# Mutating an antibody Fv against a GNAT family acetyltransferase

The target is a GNAT family acetyltransferase from Bacillota.

Target sequence (residues carry no prefix): MISPEIIHVNYIKKEAQTGSYCGMRYRLSKGKNEEGDCMDVTIWPEPFCFVKTPAEQKTTKQFSLTQEGCLEAVAWLNEQHKKGSYR

Starting Fv (heavy chain H:, light chain L:, each numbered sequentially): VH: QVQLQQSGPRLVRPSQTLSLTCAISGDSVGAAFTLWSWIRQSPSRGLEWLGRTYYLKKWINDYAVSVKSRITVNPDTSRNQFTLQLNSVTPEDTALYYCARFRLGDGDEVIRAFDYWGQGTLVTVSS VL: QSALTQPASVSGSPGQSITISCTGTSSDIGSGNPVNWYQQHPDKAPKVLLYETSKRPSGVSSRFSGSKSGNTASLTISGLQAEDQADYHCSSSASNGDLVFGGGTKLTVL

Co-folded model of the target and the binder:
């Protein structure tokens, strides 16, 4: 599983946090929506980085830019890994 | 002040279930951003994290790969405690068992580590 | 076998500085996963000494410091004192997401 203790809300407020888990790559970054600042969480299959991966291979979901949002994002990442065709 | 008080049998026979309880005072088992873990210690393996429970809209469990098929960690909000069940034990499960708290968060006062531990329970698995 | 490698024992004389290493891989410590350190005296539960590699909780002496380079985290104890005689454990997150500890280091104060 992806562990919640390695995801830091204060780091994400400043710059994107990226990682990988068993064939799934992910990026947590500051974003915006109609209500203001949020956290964009994007997943895609290996082997390429975010920039090199085509948009049609990416899935993005928004969460609040808070500690609660970080925990929800980790839960979502683990569920997506379980449901997906990753390693 | 947070205190974790452990209880449970100290002798378990092989193939049976090891069951331990960690009672919490000064905090809530359902507290936000708070992970409640079981950790054991033996001379051969040192400290070994077994698993945890925490609340985020529902109760979530994460278990170490080595014990995932045999372990259950259950919260009990009415008694403000959480339990360990480890099925099908062998003598290799003989260890000193701890419960511990791990807080997440971004405040200056938050220590992102196992900051409170129970007193420890030595469990022997033998005939 | 432990996922994080620590020396089994280290020793030093009062007033000296000693360093305890904790070596993981490029997929854990080397990828930036936080490293925590715990001190454990005989017959006692571990106690947080350092967290997130180098941060000290309130009440922990500034004689304890932490650093990281590559795949190795280090705990340094300066001005060694008799009460520093204890076991020291590092921890981090493994690449599979499990929390893991080093094998532990017994510090003897001579």

All structures and binding outcomes here are computed predictions, not measurements.

## Round 1: R to H at position H:112

H:R112, in CDR-H3, hydrogen-bonds to the backbone of target residues E5 and I7 and rests against H8. What happens with histidine in its place?

The mutant ranks far lower, and the start remains the working design. No reliable pose emerges, so contacts cannot explain the drop. This particular design may depend on arginine's long reach to the target backbone.

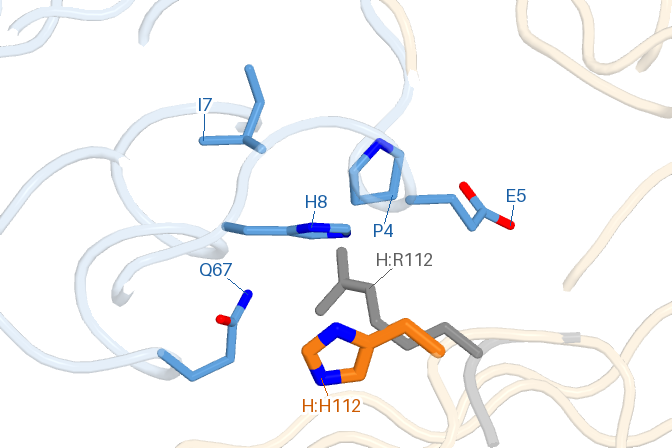
R to H at position H:112 near P4, E5, I7, H8 and Q67, with the old side chain gray, the new one orange and target residues blue. These views use one predicted model apiece and draw its polar contacts as dashes; the text follows the consensus of the predictions, so the two can differ.

## Round 2: L to F at position H:56

H:L56, in CDR-H2, lies against the helical residues L71 and E72. How does phenylalanine compare?

It is computed to be favorable and joins the working design. The ring keeps those contacts and adds E68, probably covering more of the helix. Elsewhere, H:L35 meets P4 and H:L104 leaves L71.

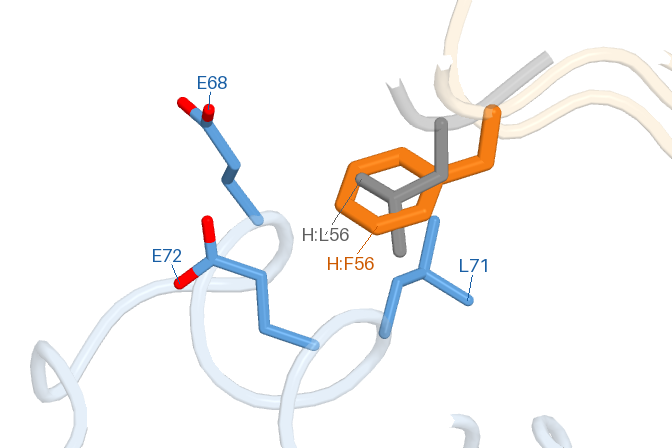
L to F at position H:56, with E68, L71 and E72.

## Round 3: L to S at position H:104, P to K at position L:34

H:L104, in CDR-H3, contacts P4, E5 and Q67, while L:P34, in CDR-L1, grazes E5 and I6. What follows from serine and lysine here?

The predicted effect is strongly negative, and the pair is dropped. The complex cannot be placed with confidence. Losing either leucine's nonpolar bulk or proline's rigidity could be responsible.

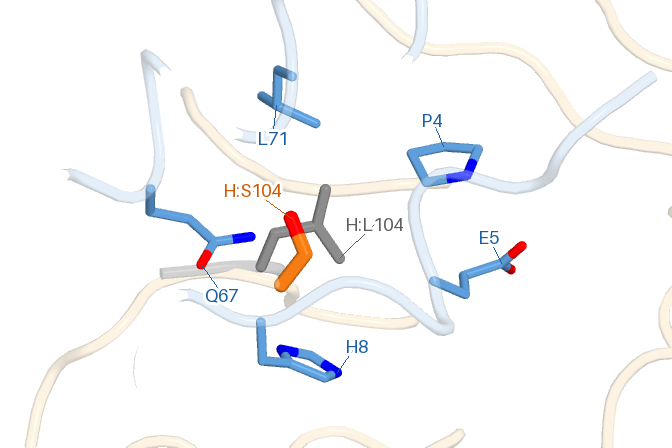
L to S at position H:104, with P4, E5, H8, Q67 and L71.

## Round 4: G to A at position H:105, E to R at position L:52

H:G105, in CDR-H3, makes a backbone hydrogen bond to Q67, and L:E52, in CDR-L2, touches H8. How do alanine and arginine fare?

Together they are expected to hurt greatly, so neither is kept. There is no dependable pose to inspect. The added methyl might strain the loop, or the charge reversal might disturb the surroundings of H8.

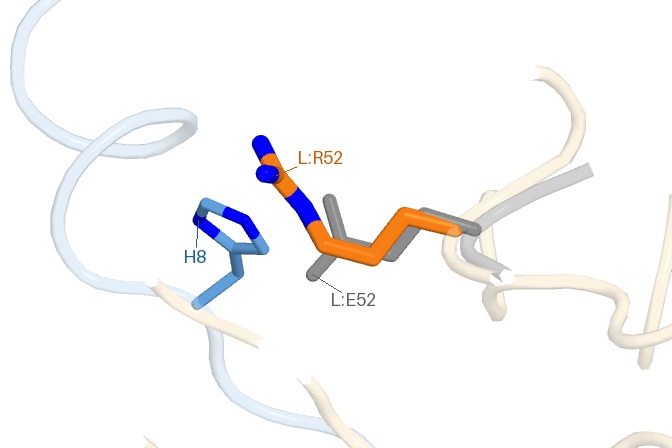
E to R at position L:52, with H8.

## Round 5: I to F at position L:29, S to R at position L:93

L:I29, in CDR-L1, has no lasting target contact, while L:S93, in CDR-L3, touches I6. What do phenylalanine and arginine bring?

The design ranks far lower and is set aside. L:F29 still lacks steady contact. L:R93 touches I6 and forms a salt bridge with E5, but the pose shifts: H:R52 leaves P4, and H:L104 and H:G105 lose their contacts with Q67. Arginine may be too bulky here, though its effect is not isolated.

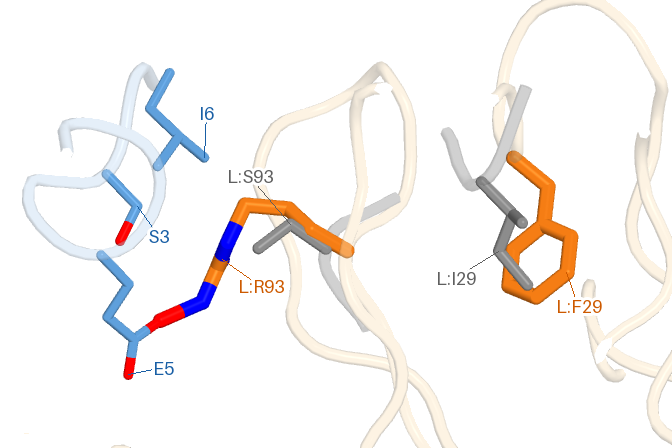
S to R at position L:93 and I to F at position L:29, with S3, E5 and I6.

## Round 6: R to H at position H:112, S to A at position L:93

H:R112 touches H8 and hydrogen-bonds to Q67 and the backbone of E5 and I7. L:S93 sits against I6. What if they become histidine and alanine together?

The predicted effect is positive, and both mutations enter the working design. H:H112 retains only H8, and L:A93 stays against I6. H:R52 gains a hydrogen bond to S3 and packing against E5, and L:S31 gains a backbone bond to T18. CDR-H3 gives up contacts with P4, V9 and Q67.

Alanine plausibly suits the nonpolar I6. Since histidine ranks so poorly in round 1, the difference presumably lies in L:A93, H:F56 or both.

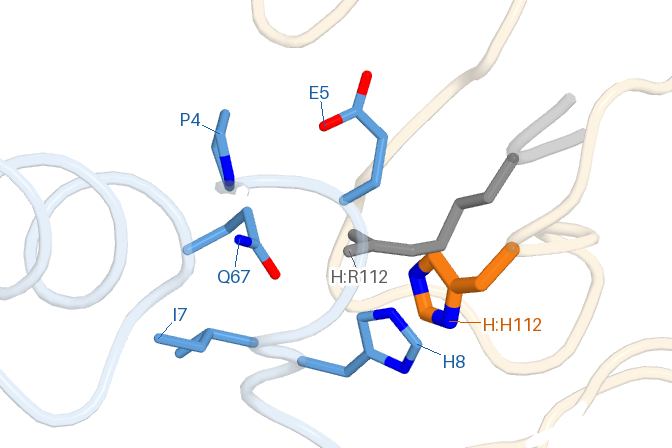
R to H at position H:112, with P4, E5, I7, H8 and Q67.

## Round 7: F to V at position H:33, G to N at position L:32

H:F33, in CDR-H1, covers Q67, E68 and L71. L:G32, in CDR-L1, only brushes T18. Where do valine and asparagine leave the design?

It ranks about level, and the working design is unchanged. H:V33 loses E68, while L:N32 hydrogen-bonds to Y11, E15, A16 and T18. The L:S31 bond to T18 disappears and CDR-H3 contacts rearrange, so gains and losses may cancel.

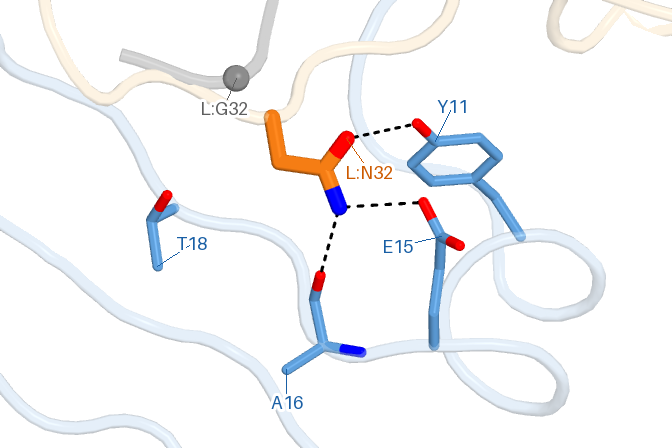
G to N at position L:32, with Y11, E15, A16 and T18.

## Round 8: F to N at position H:102, L to H at position H:104

In CDR-H3, H:F102 leans on E5, and H:L104 on E5 and Q67. What is the effect of asparagine and histidine?

The pair is computed to be highly unfavorable and is discarded. No trustworthy pose results. As in round 3, removing nonpolar packing from this loop is a possible cause, but neither mutation can be singled out.

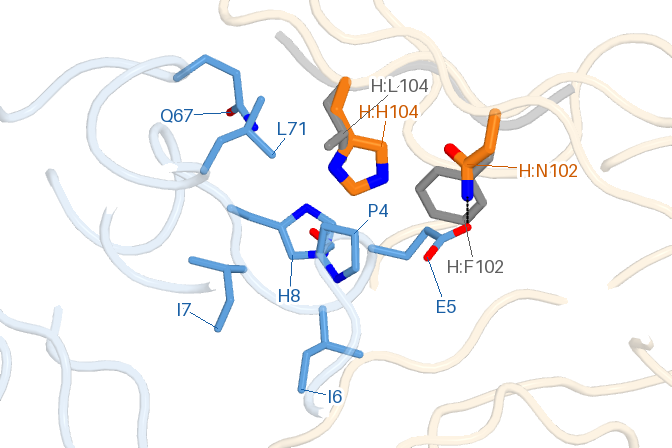
L to H at position H:104 and F to N at position H:102, with P4 through H8, Q67 and L71.

## Round 9: H to L at position H:112

H:H112 contacts only H8. How does leucine do at this CDR-H3 site?

Leucine is expected to help and is carried forward. It also rests against H8, while H:L104 regains P4, H:G105 recovers its bond to Q67, and H:D106 forms a salt bridge with K13. The benefit seems to come from a better-seated loop.

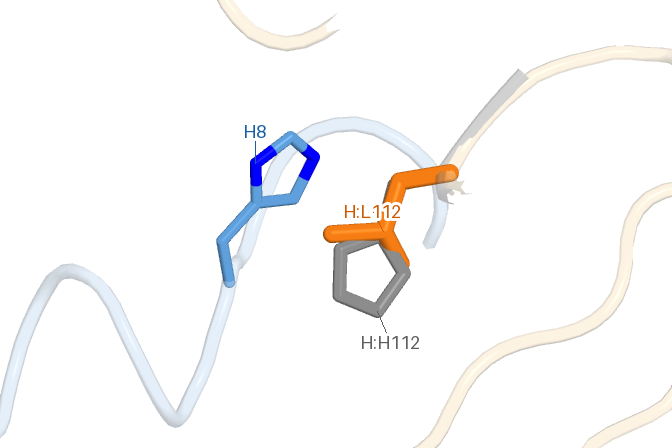
H to L at position H:112, with H8.

## Round 10: F to L at position H:102, D to L at position H:106

H:F102 touches E5. Further along CDR-H3, H:D106 has a backbone hydrogen bond to N10 and the salt bridge with K13. What happens when both become leucine?

The result ranks much lower and is not adopted. H:L102 still meets E5, but H:L106 touches only V9, and H:L35 and H:R52 lose packing against E5. The missing polar links are a likely cost, although the lost ring may matter too.

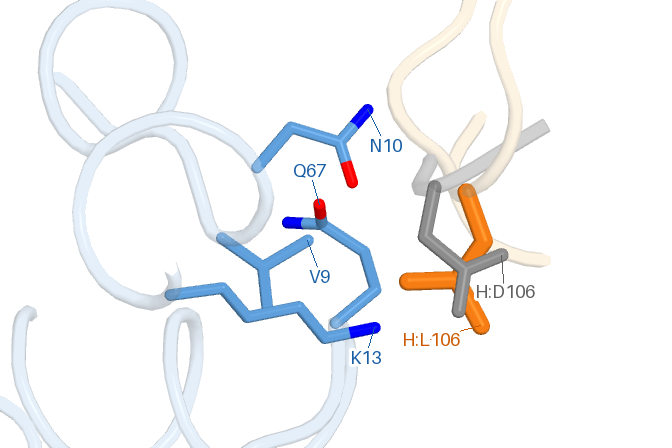
D to L at position H:106, with V9, N10, K13 and Q67.

## Round 11: F to W at position H:33

H:F33 lies across Q67, E68 and L71. What does tryptophan do in its place?

The predicted effect is roughly neutral, and phenylalanine stays. Tryptophan meets the same residues, suggesting that its larger ring finds little more to cover.

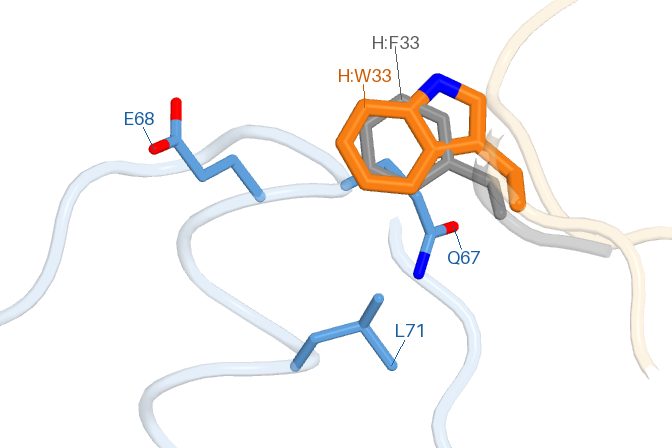
F to W at position H:33, with Q67, E68 and L71.

## Round 12: F to K at position H:102, L to Q at position L:99

H:F102 presses against E5, and L:L99, in CDR-L3, against S3 and E5. How do lysine and glutamine fare beside this glutamate?

They are expected to hurt substantially and are left behind. H:K102 forms a salt bridge with E5 and L:Q99 hydrogen-bonds to it, but H:R52 loses packing against S3 and E5, and H:D106 loses its bond to N10. The new polar groups may compete with H:R52 and be costly to bury.

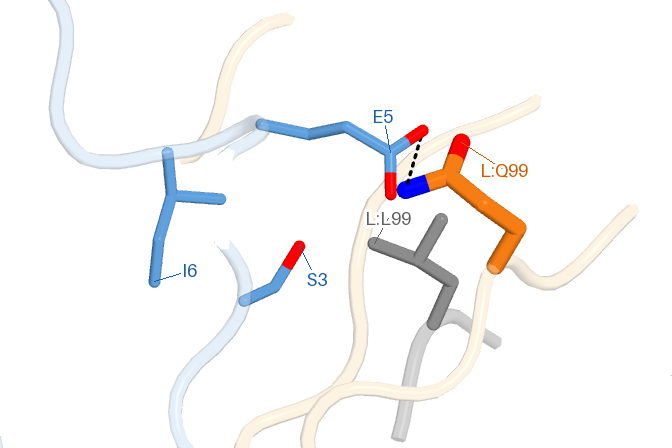
L to Q at position L:99, with S3, E5 and I6.

## Round 13: R to Y at position H:52, N to V at position L:96

H:R52, in CDR-H2, runs along S3, P4 and E5, hydrogen-bonding to S3 and forming a salt bridge with E5. L:N96, in CDR-L3, skims M1, Y21 and C22. What comes of tyrosine and valine?

This combination is computed to be very unfavorable, so the working design stands. H:Y52 keeps only the S3 bond, L:V96 remains marginal, and L:G97 and L:L99 lose S3. The missing salt bridge is a plausible cause, though not an isolated one.

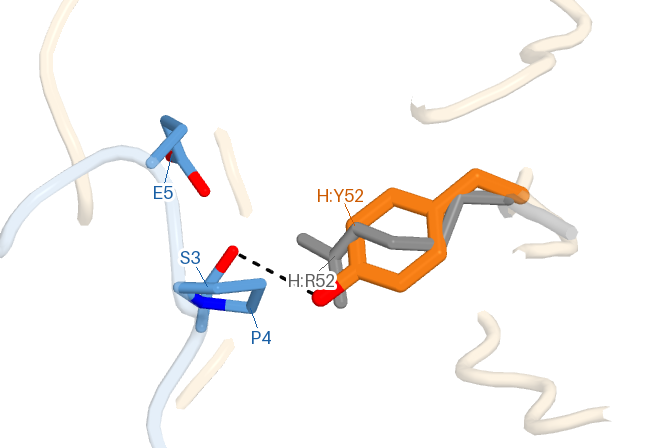
R to Y at position H:52, with S3, P4 and E5.

## Round 14: F to V at position H:56

H:F56 spans E68, L71 and E72. How does valine compare?

Valine ranks far lower, and phenylalanine is retained. The short side chain reaches only L71, while H:R52 loses packing against S3 and L:S31 parts from T18 and G19. Nonpolar character without reach appears insufficient.

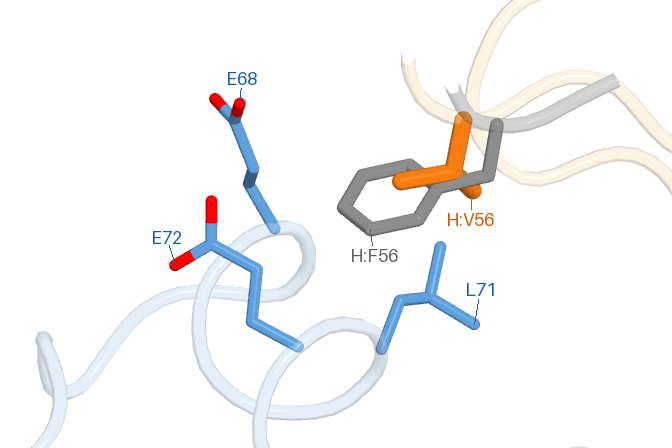
F to V at position H:56, with E68, L71 and E72.

## Round 15: R to N at position H:52

H:R52 bonds to S3, touches P4 and pairs with the charge of E5. What happens with asparagine?

The predicted effect is large and negative, so arginine stays. H:N52 hydrogen-bonds to S3 and E5, but the pose moves. Despite new contacts with those residues elsewhere, H:F56 leaves E68 and H:K57 loses its salt bridge with E72. Together with round 13, this suggests that arginine's charge and length both matter.

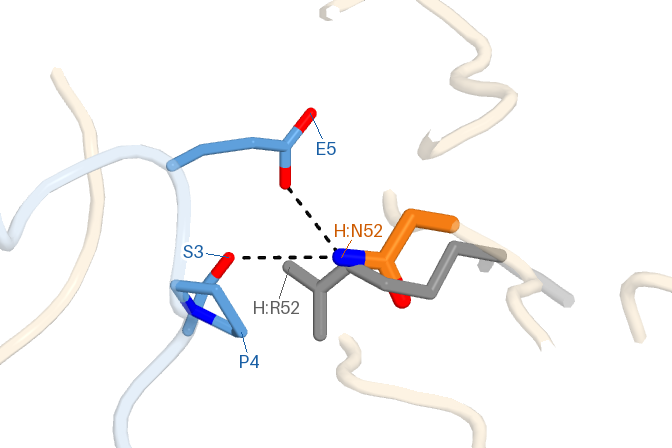
R to N at position H:52, with S3, P4 and E5.

## Round 16: F to E at position H:56

The H:F56 ring rests on E68, L71 and E72. What does glutamate do there?

It is computed to be unfavorable and is not kept. H:E56 touches L71 but brings negative charge near E68 and E72, and H:R52 loses P4. Repulsion probably contributes. The drop is smaller than with valine, perhaps because glutamate keeps more reach.

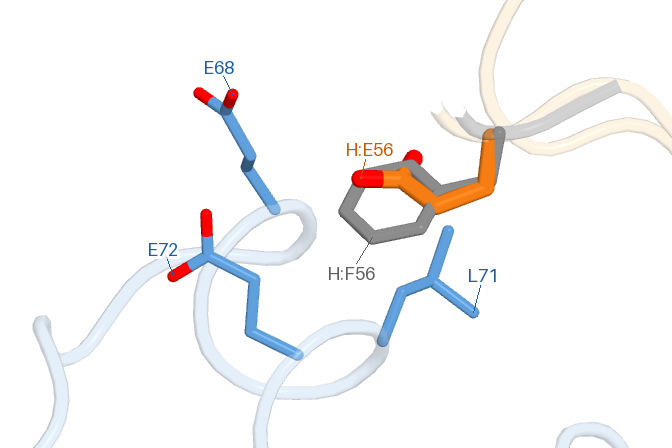
F to E at position H:56, with E68, L71 and E72.

## The resulting design

The best design comes from round 9 and ranks far higher than the start, with a confidently predicted interface. It carries L to F at position H:56, R to L at position H:112 and S to A at position L:93.

Final sequence: VH: QVQLQQSGPRLVRPSQTLSLTCAISGDSVGAAFTLWSWIRQSPSRGLEWLGRTYYFKKWINDYAVSVKSRITVNPDTSRNQFTLQLNSVTPEDTALYYCARFRLGDGDEVILAFDYWGQGTLVTVSS VL: QSALTQPASVSGSPGQSITISCTGTSSDIGSGNPVNWYQQHPDKAPKVLLYETSKRPSGVSSRFSGSKSGNTASLTISGLQAEDQADYHCSSAASNGDLVFGGGTKLTVL

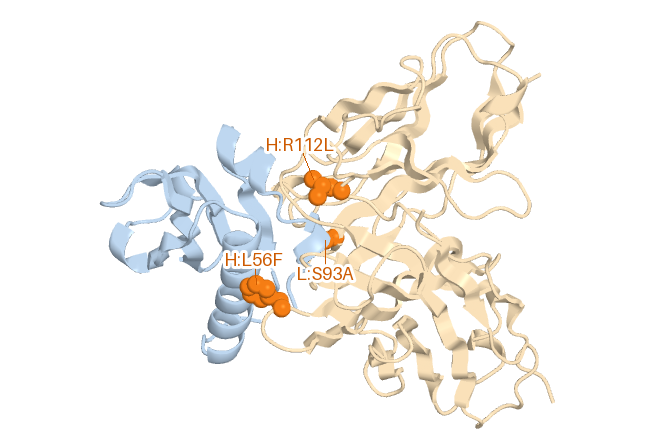
The final complex, with the target pale blue, the binder pale orange and side chains that differ from the start as orange spheres.

## What this target wants

Around S3, P4 and E5, the predictions favor arginine at H:52, flanked by nonpolar H:L35, H:F102, H:L104 and L:L99. Support for those neighbors comes only from modelled contacts and paired mutations. Nearby, leucine is preferred to histidine at H:112 against H8, and a small residue at L:93 appears to suit I6.

On the helix bearing E68, L71 and E72, they favor a broad aromatic side chain at H:56, beside the H:K57 salt bridge. H:33 accepts phenylalanine or tryptophan about equally. H:G105 and H:D106 supply modelled polar links to Q67, N10 and K13.

The predictions argue against short or acidic residues at H:56, removing the charge at H:52, and making the nonpolar residues around E5 polar. A new salt bridge is not expected to help when it comes at the expense of established contacts.